# Designing a minibinder against a jacalin-type lectin domain

The target is a jacalin-type lectin domain-containing protein from Centaurea solstitialis: MQQHIKVRVPFTAYGIKWDEVGNSEIVQILISYGKSTINSIQFVYAEKYGVRLSKVFGEPSGFNFKPVSFDYPSERLTSVSGKYSSEGCGYPRLTTLTLCTNKRNYGPFGTFEGRTSHDFNYEFGARGFGGFHGSVWNKSICCIGVYFKPVDKLNPVKDEVD

The starting design is a 90-residue minibinder: MKSEKEALIEIIELMIELVKTGDASLAKEIEDSLSNFSREFSESPAEVLLLGQIYAPIMFNRSIKDEKRKQKSADKLIARLEKLKNEIKQ

Co-folded model of the target and the binder:
């Protein structure tokens, strides 16, 4: 039995968690964002006869909205990166998000021009992207993480990667 | 100046035309129009999200290789878009 490998965020996540493990076939990501916030995110997955939408995580607000559409199936995520900061809110919160594929980069969504941030970058190699997870606090995305796809049966599954 | 309703209807009409024609330039025009709508009518985030959600299966339809399935999907998308346009005109 193979398990997806969860990549934890580098701190104790604030807010109510959500988990989209195993949903690797992304055709679109719907993002609303402000200056230093990701207000909402919704994933759109390919299925045999159409698409399936995730729940909307966070609350759509503000005036920036982007439907990030991939050239499915040839375009796939190669990295997910961004910044966390506690400036102005007292807890680590996602301030910027960048999505890179084998074809192009999308974003950055949101900006951060404060003094301190914690940067992250998740790169997908041979194992590939295995889905997102994250949390919502105060109506916006607090943190976001990823899964890697399961490993071959000769290499026992590990639960977490930093 | 266009009203919120007029702006929404124009985006829906572009979406219908994209489904009918497959014209790649309409995809960029729709995405630009959604961004502009979001900026101009920032008090209406639910409406722009709804159009984004409908835009997703429109873009996916372009990848369907079975011509009968593609046409059936297109017909359903057009019907959904026409219904939404009529509801907004209320």
């Amino acid at each position: 039995m193979q398990q997806h490998i969860k990549v934890r965020v580098p701190f104790t996540a604030y807010g109510i968690k959500w988990d989209e493990v195993g949903n690797s076939e992304i055709v679109q990501i719907l993002i609303s964002y402000g200056k230093s916030t990701i207000n909402s995110i919704q994933f759109v997955y390919a299925e045999k006869y159409g698409v399936r939408l995730s729940k909307v995580f966070g609350e759509p607000s503000g005036f920036n909205f982007k439907p990030v559409s991939f050239d499915y199936p040839s375009e796939r995520l190669t990295s997910v990166s961004g910044k966390y900061s506690s400036e102005g809110c007292g807890y680590p919160r996602l301030t910027t998000l960048t999505l890179c594929t084998n074809k192009r980069n999308y974003g950055p969504f949101g900006t951060f021009e404060g003094r301190t941030s914690h940067d992250f970058n998740y790169e997908f190699g041979a194992r590939g992207f295995g889905g997102f997870h994250g949390s919502v606090w105060n109506k916006s995305i607090c943190c976001i993480g990823v899964y890697f796809k399961p490993v071959d049966k000769l290499n026992p599954v590990k639960d977490e990667v930093d | 100046m266009k009203s919120e309703k007029e702006a929404l209807i124009e985006i829906i009409e572009l979406m219908i035309e994209l489904v009918k024609t497959g014209d790649a330039s309409l995809a960029k025009e729709i995405e630009d129009s959604l961004s502009n709508f979001s900026r101009e009518f920032s008090e209406s985030p639910a409406e722009v999200l709804l159009l984004g959600q409908i835009y997703a299966p429109i873009m996916f339809n372009r990848s369907i290789k079975d011509e009968k399935r593609k046409q059936k999907s297109a017909d359903k998308l057009i019907a959904r878009l026409e219904k939404l346009k009529n509801e907004i005109k209320q």

The site is a patch of strands and loops on the target, including L30, V44, V51, F65 and P67. The binder meets it mainly through helix 3 and the preceding loop. None of these binders has been made or assayed, so all structures and outcomes are computed. Each mutant is built from, and compared with, the best design so far, called the incumbent. All mutations are in the binder.

## 1. R39V

R39V, in helix 2, is predicted to be very harmful. The arginine only grazes target F63, and valine does little more, brushing target F63 and N64. Binder E31 and S38 actually gain contacts, so the interface does not explain the loss. Valine's β-branched side chain may suit the helix poorly. The starting design remains the incumbent.

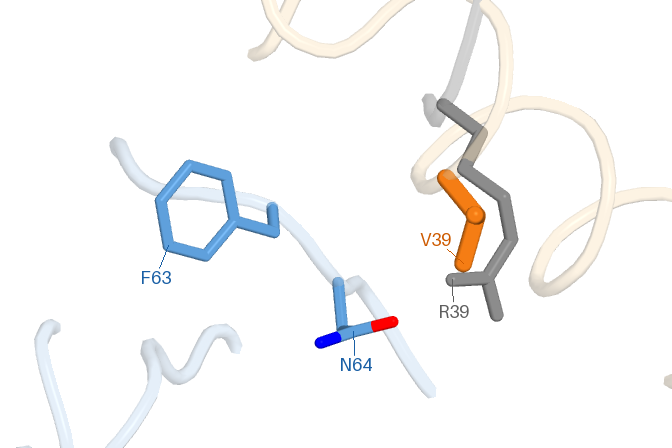
R39V beside target F63 and N64, with the old side chain gray, the new one orange and target residues blue. These views use one predicted model apiece and draw its polar contacts as dashes; the text goes by what most predictions agree on, which may be fewer bonds.

## 2. P57A

P57A ranks far lower and is dropped. In helix 3, the proline ring rests against target V51, whereas the alanine mutant cannot be placed reliably on the target. Proline may supply both a nonpolar contact and a local backbone shape that alanine does not reproduce.

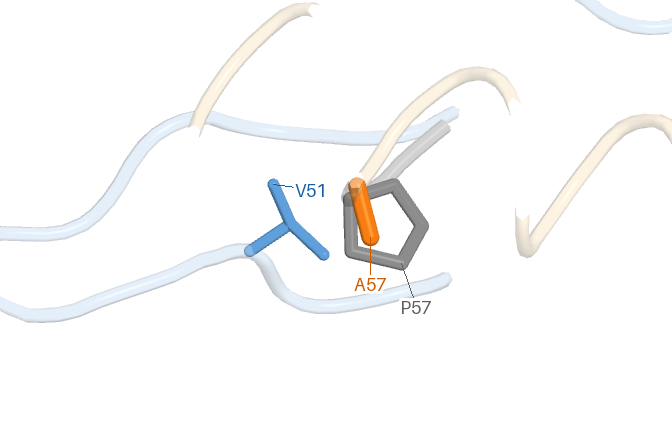
P57A with target V51.

## 3. F60Y

F60Y is computed to be strongly unfavorable and is not kept. The helix 3 phenylalanine lies among target V27, A46, G50, V51 and Y72. Tyrosine retains most of these neighbors and hydrogen-bonds to the backbone of target E47, but loses target A46. The bond may not repay the cost of fitting a hydroxyl into largely nonpolar surroundings.

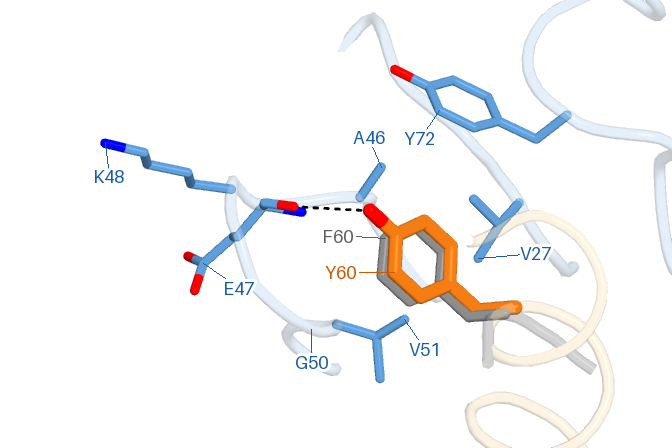
F60Y among target V27, A46, E47, K48, G50, V51 and Y72.

## 4. Y55I

Y55I, in helix 3, is predicted to be helpful and becomes the incumbent. Both side chains touch target P67, so the differences lie elsewhere. Binder K28 gains hydrogen bonds to target Y106 and the backbone of target S69, though it also nears the like-charged target R104. Binder L49 loses target V56, and binder F60 loses target Y72. The smaller isoleucine may let helix 2 settle closer to the target.

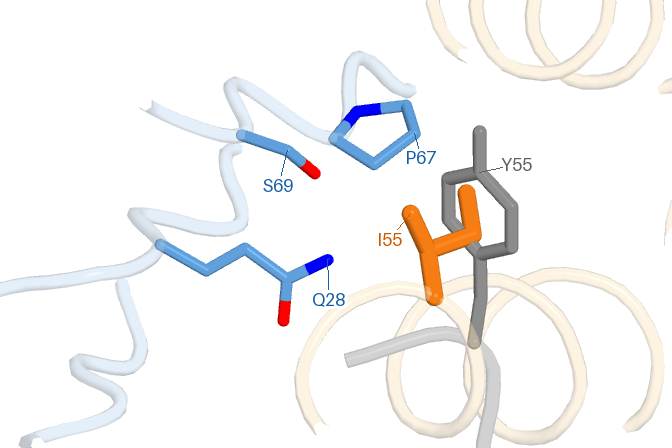
Y55I near target Q28, P67 and S69.

## 5. K28E, Q53E and R69E

Together, K28E, Q53E and R69E are predicted to destabilize the complex severely. In helix 2, binder E28 trades the lysine's hydrogen bonds for a salt bridge with target R104. In helix 3, binder E53 keeps target L53 but loses target L30 and the hydrogen bond to target Q42. In helix 4, binder E69 gives up the arginine's contact with target Y49. No mutation can be blamed alone, but the salt bridge does not rescue the set, which is discarded.

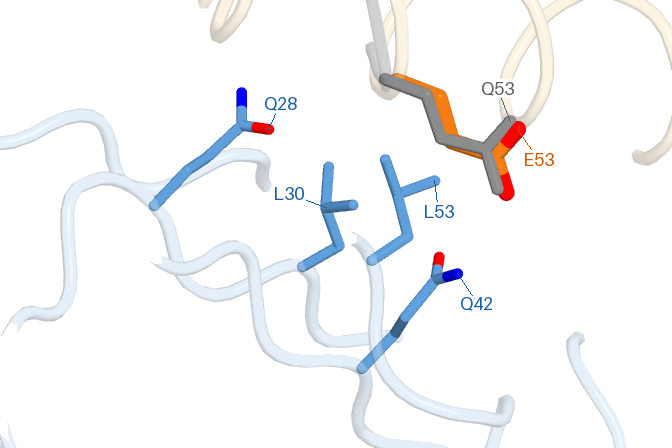
Q53E with target Q28, L30, Q42 and L53.

## 6. S38A, V48P and R69E

The mutant combining S38A, V48P and R69E ranks higher and takes over as incumbent, retaining Y55I. Binder A38, in helix 2, replaces a hydrogen bond to the backbone of target F65 with nonpolar contact to that residue. Binder P48 touches target F65 as valine did, and sits near the start of helix 3, where proline is usually well tolerated. Binder E69 again leaves target Y49.

Elsewhere, binder P45 gains target S32 and F65, and binder E31 gains target V68, while binder I55 loses target P67. A closer fit around target F65 is a plausible explanation, though the credit cannot be divided.

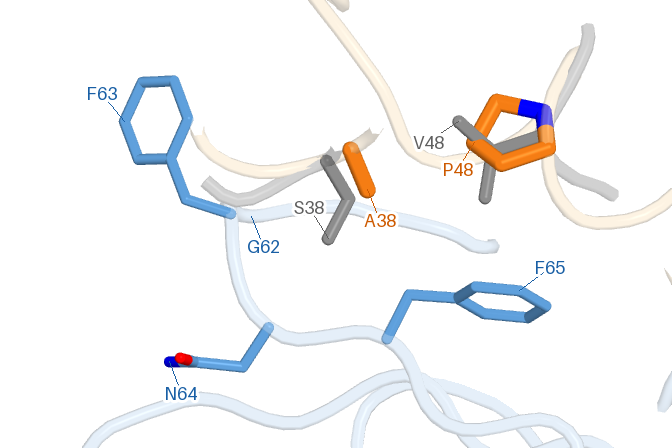
S38A and V48P alongside target G62, F63, N64 and F65.

## 7. S35E, M59Y and S63F

S35E, M59Y and S63F are jointly computed to be highly unfavorable, and the incumbent stands. In helix 2, position 35 exchanges its hydrogen bond to the backbone of target F65 for a salt bridge with target K66. In helix 3, position 59 shifts from target D71 to target S69, while position 63 keeps target Y72 and P73. Binder K28 loses its hydrogen bonds, suggesting that the larger side chains collectively displace helix 2.

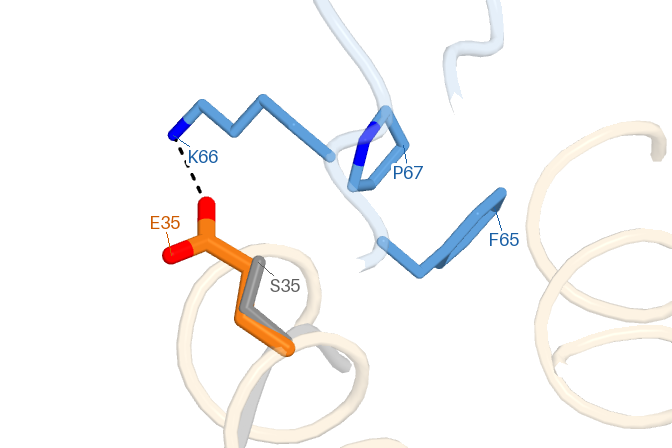
S35E next to target F65, K66 and P67.

## 8. P57A

On the present incumbent, P57A is predicted to be harmful and is rejected, although the penalty is smaller than before. Alanine scarcely reaches target V51, which the proline ring contacts well. Binder L49 gains target L30, but binder E31, P45 and S63 lose target V68, S32 and P73, respectively. Such scattered losses suggest that the proline helps seat the whole binder.

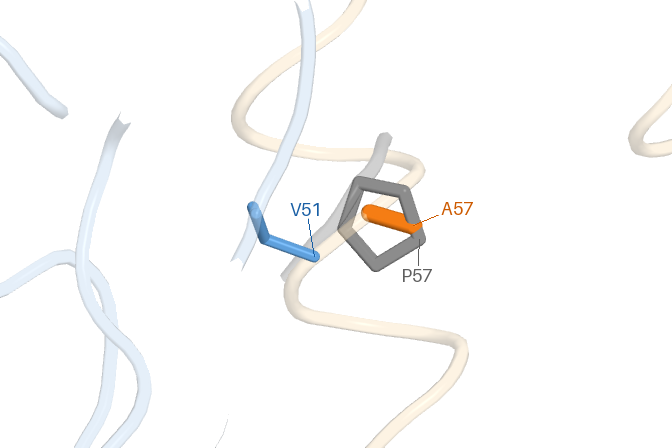
P57A opposite target V51.

## 9. R39Q

R39Q is predicted to be harmless but no improvement, so R39 stays. Arginine only skims target F63 and N64, while glutamine lies against the former and hydrogen-bonds to the latter. Binder I55 regains target P67, and binder E31 loses target V68. Taken with R39V on the starting design, this suggests that a long, polar, helix-friendly residue matters more here than a particular contact.

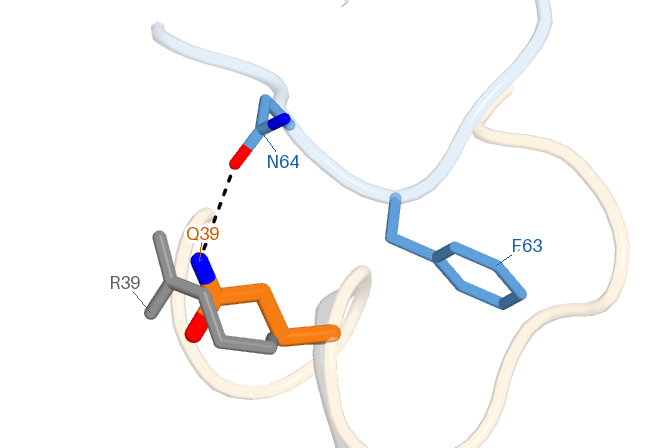
R39Q with target F63 and N64.

## 10. I55F, F60Y and R62K

With I55F, F60Y and R62K, all in helix 3, the mutant ranks much lower and is set aside. Position 55 remains in only glancing contact with target Q28, P67 and S69. Binder Y60 again bonds to the backbone of target E47, but loses target Y49 and Y72. Binder K62 fails to keep the arginine's salt bridge with target D71, and binder K28 loses its hydrogen bonds. F60Y was costly alone and may contribute, but the individual shares are unknown.

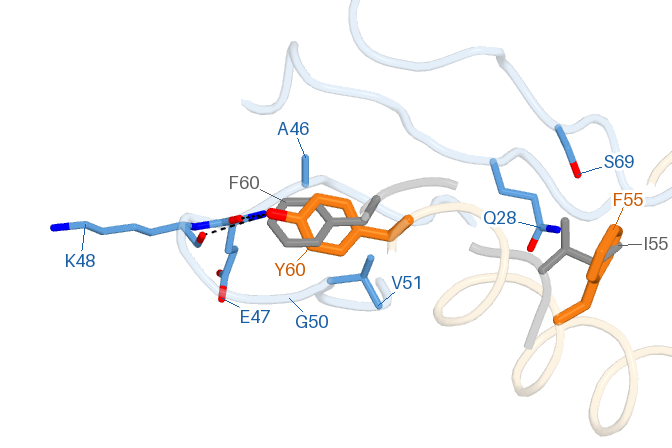
F60Y and I55F with target Q28, A46, E47, K48, G50, V51 and S69.

## 11. S35V

S35V is predicted to destabilize the complex greatly and is not adopted. Valine touches target F65 but lacks the hydroxyl with which serine bonds to that residue's backbone. Along helix 2, binder E31 gains a salt bridge with target K66 but loses target V68, and binder L34 moves from target P67 to F65. The serine's bond, also missing in the S35E combination, probably helps hold the helix in register.

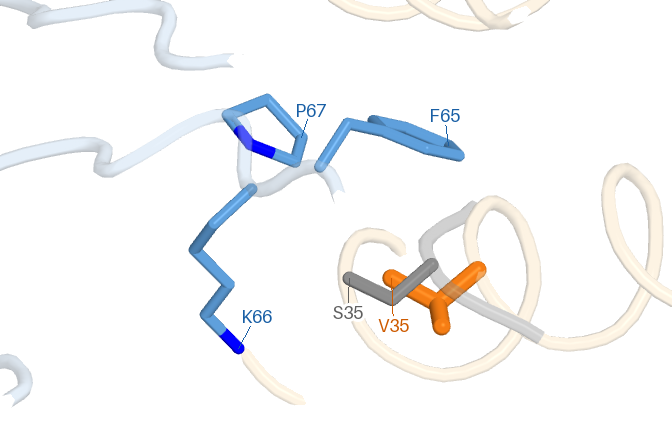
S35V beside target F65, K66 and P67.

## 12. K28V, E31K and Q53R

The combination of K28V, E31K and Q53R is computed to be very unfavorable, leaving the incumbent in place. No dependable binding arrangement emerges. The mutations replace side chains that hydrogen-bond to target S69 and Y106 from helix 2 and to target Q42 from helix 3. Disrupting both regions may be too much, though the effects cannot be separated.

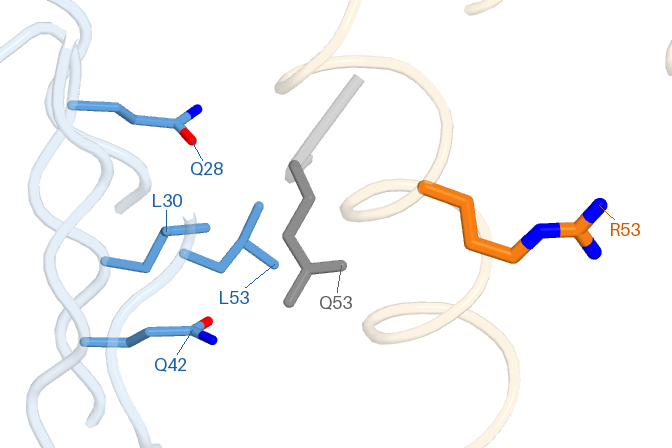
Q53R laid onto the earlier design's pose, with target Q28, L30, Q42 and L53.

## 13. P57L

P57L ranks far below the incumbent, which keeps its proline. Leucine preserves the contact with target V51, yet binder E31, P45 and S63 lose the same partners as with alanine. Since both a smaller and a larger nonpolar residue fare worse, proline's ring shape or its effect on helix 3 probably matters more than hydrophobicity alone.

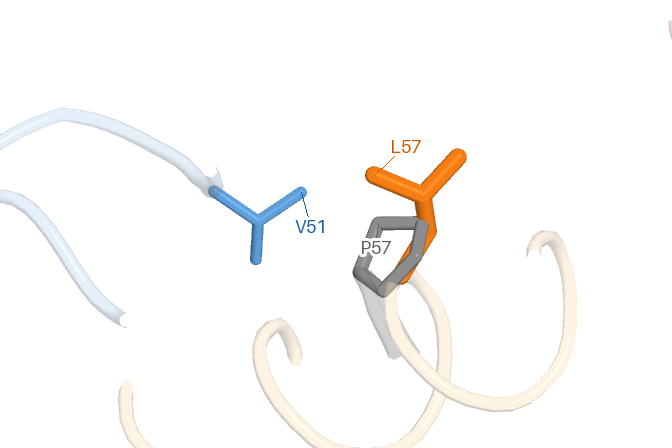
P57L against target V51.

## 14. S44D

S44D is computed to be about neutral and is not carried forward. In the loop before helix 3, serine brushes target G62, and aspartate just reaches target P60. Binder E43 gains target F63, while binder P45 loses target S32. This peripheral position appears able to accept a charge without benefiting from it.

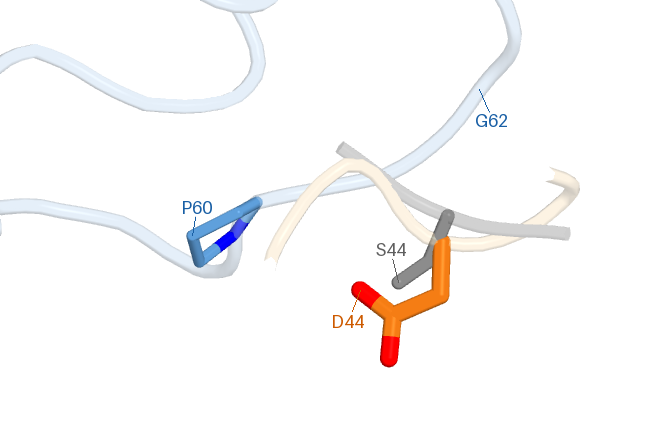
S44D near target P60 and G62.

## 15. S42M, P45Y and R62Y

S42M, P45Y and R62Y are predicted to be very harmful as a group, so the incumbent is unchanged. In the loop, binder M42 makes fuller contact with target F63 than serine did. Binder Y45 keeps the proline's partners and adds hydrogen bonds to the backbone of target S61, G62 and N64. However, binder Y62 forfeits the salt bridge with target D71, binder K28 loses target R104 and Y106, and binder E31 loses target V68. These losses, or a less rigid loop, may outweigh the gains.

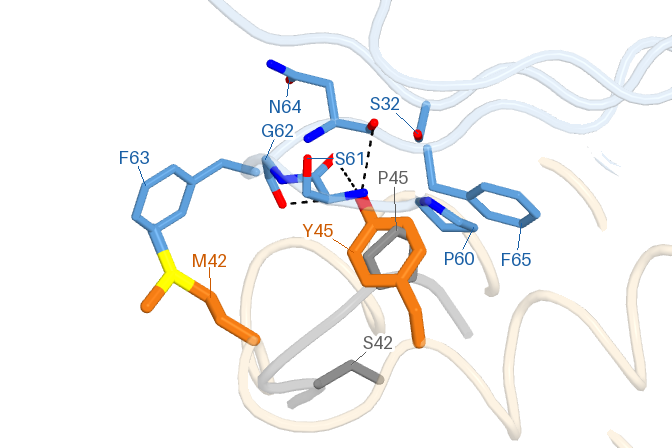
P45Y and S42M with target S32, P60, S61, G62, F63, N64 and F65.

## 16. E31I, D32N and G52S

The mutant carrying E31I, D32N and G52S ranks far lower and is discarded. Its position on the target is uncertain. In the incumbent, binder E31 hydrogen-bonds to target S69, binder D32 forms a salt bridge with target K66, and the backbone of binder G52, in helix 3, bonds to target Q28. Lost polar pairing along helix 2 or crowding at position 52 could each contribute.

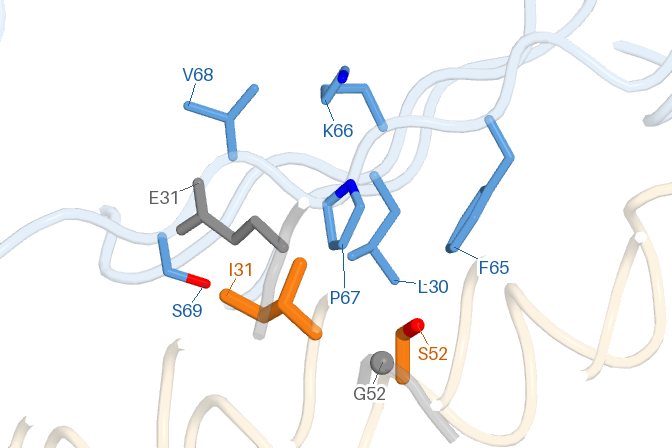
E31I and G52S with target L30, F65, K66, P67, V68 and S69.

## 17. E31V

E31V alone is computed to be strongly unfavorable and is not kept. The glutamate lies along target P67, V68 and S69, bonding to both the backbone and side chain of the last. Valine retains only target P67, and binder K28 also loses its bond to the backbone of target S69. The glutamate appears to anchor this part of helix 2, consistent with the poor ranking of the combinations containing E31K and E31I.

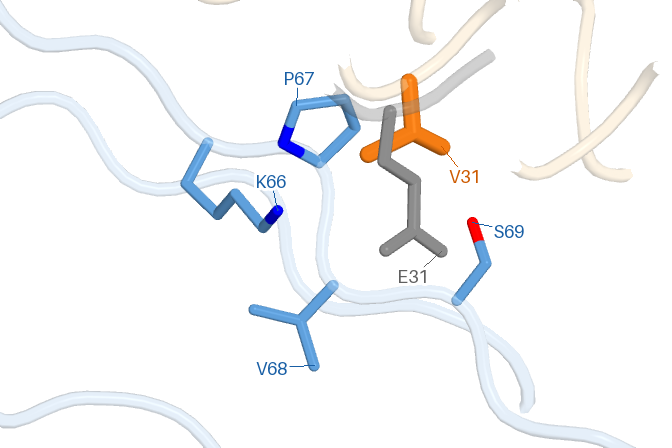
E31V beside target K66, P67, V68 and S69.

## The final design

The best design is mutant 6, which carries S38A, V48P, Y55I and R69E. It ranks far higher than the start, and its interface is predicted with confidence.

Its sequence is: MKSEKEALIEIIELMIELVKTGDASLAKEIEDSLSNFAREFSESPAEPLLLGQIIAPIMFNRSIKDEKEKQKSADKLIARLEKLKNEIKQ

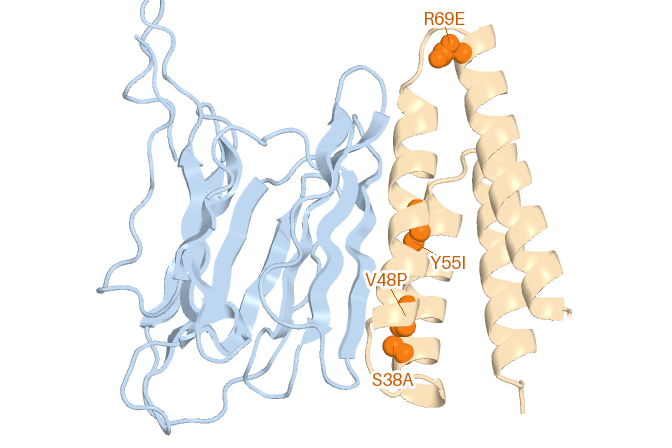
The final complex, with the target pale blue, the binder pale orange and side chains that differ from the start as orange spheres.

## What this target wants from a binder

The predictions favor hydrogen bonding from helix 2 to the target strand running from F65 to S69. Binder E31 and S35 have the clearest support, since valine at either position is very costly. Binder K28 and D32 add polar contacts, although neither is mutated alone.

Beside these bonds, the models favor compact nonpolar residues around target F65, supplied by binder A38, P45, P48 and L49. Helix 3 does best with isoleucine rather than tyrosine at 55, proline at 57 against target V51, and phenylalanine at 60. Binder G52, Q53 and R62 pair with target Q28, Q42 and D71, respectively, but are changed only in combinations, so their individual value is uncertain. Binder position 39 tolerates glutamine, 44 tolerates aspartate, and the arginine at 69 appears dispensable.

The predictions argue against valine at binder positions 31, 35 and 39, alanine or leucine at 57, and tyrosine at 60. They also discourage adding a hydrogen bond or salt bridge at the expense of the existing fit, especially the bonds from helix 2 to the target's backbone.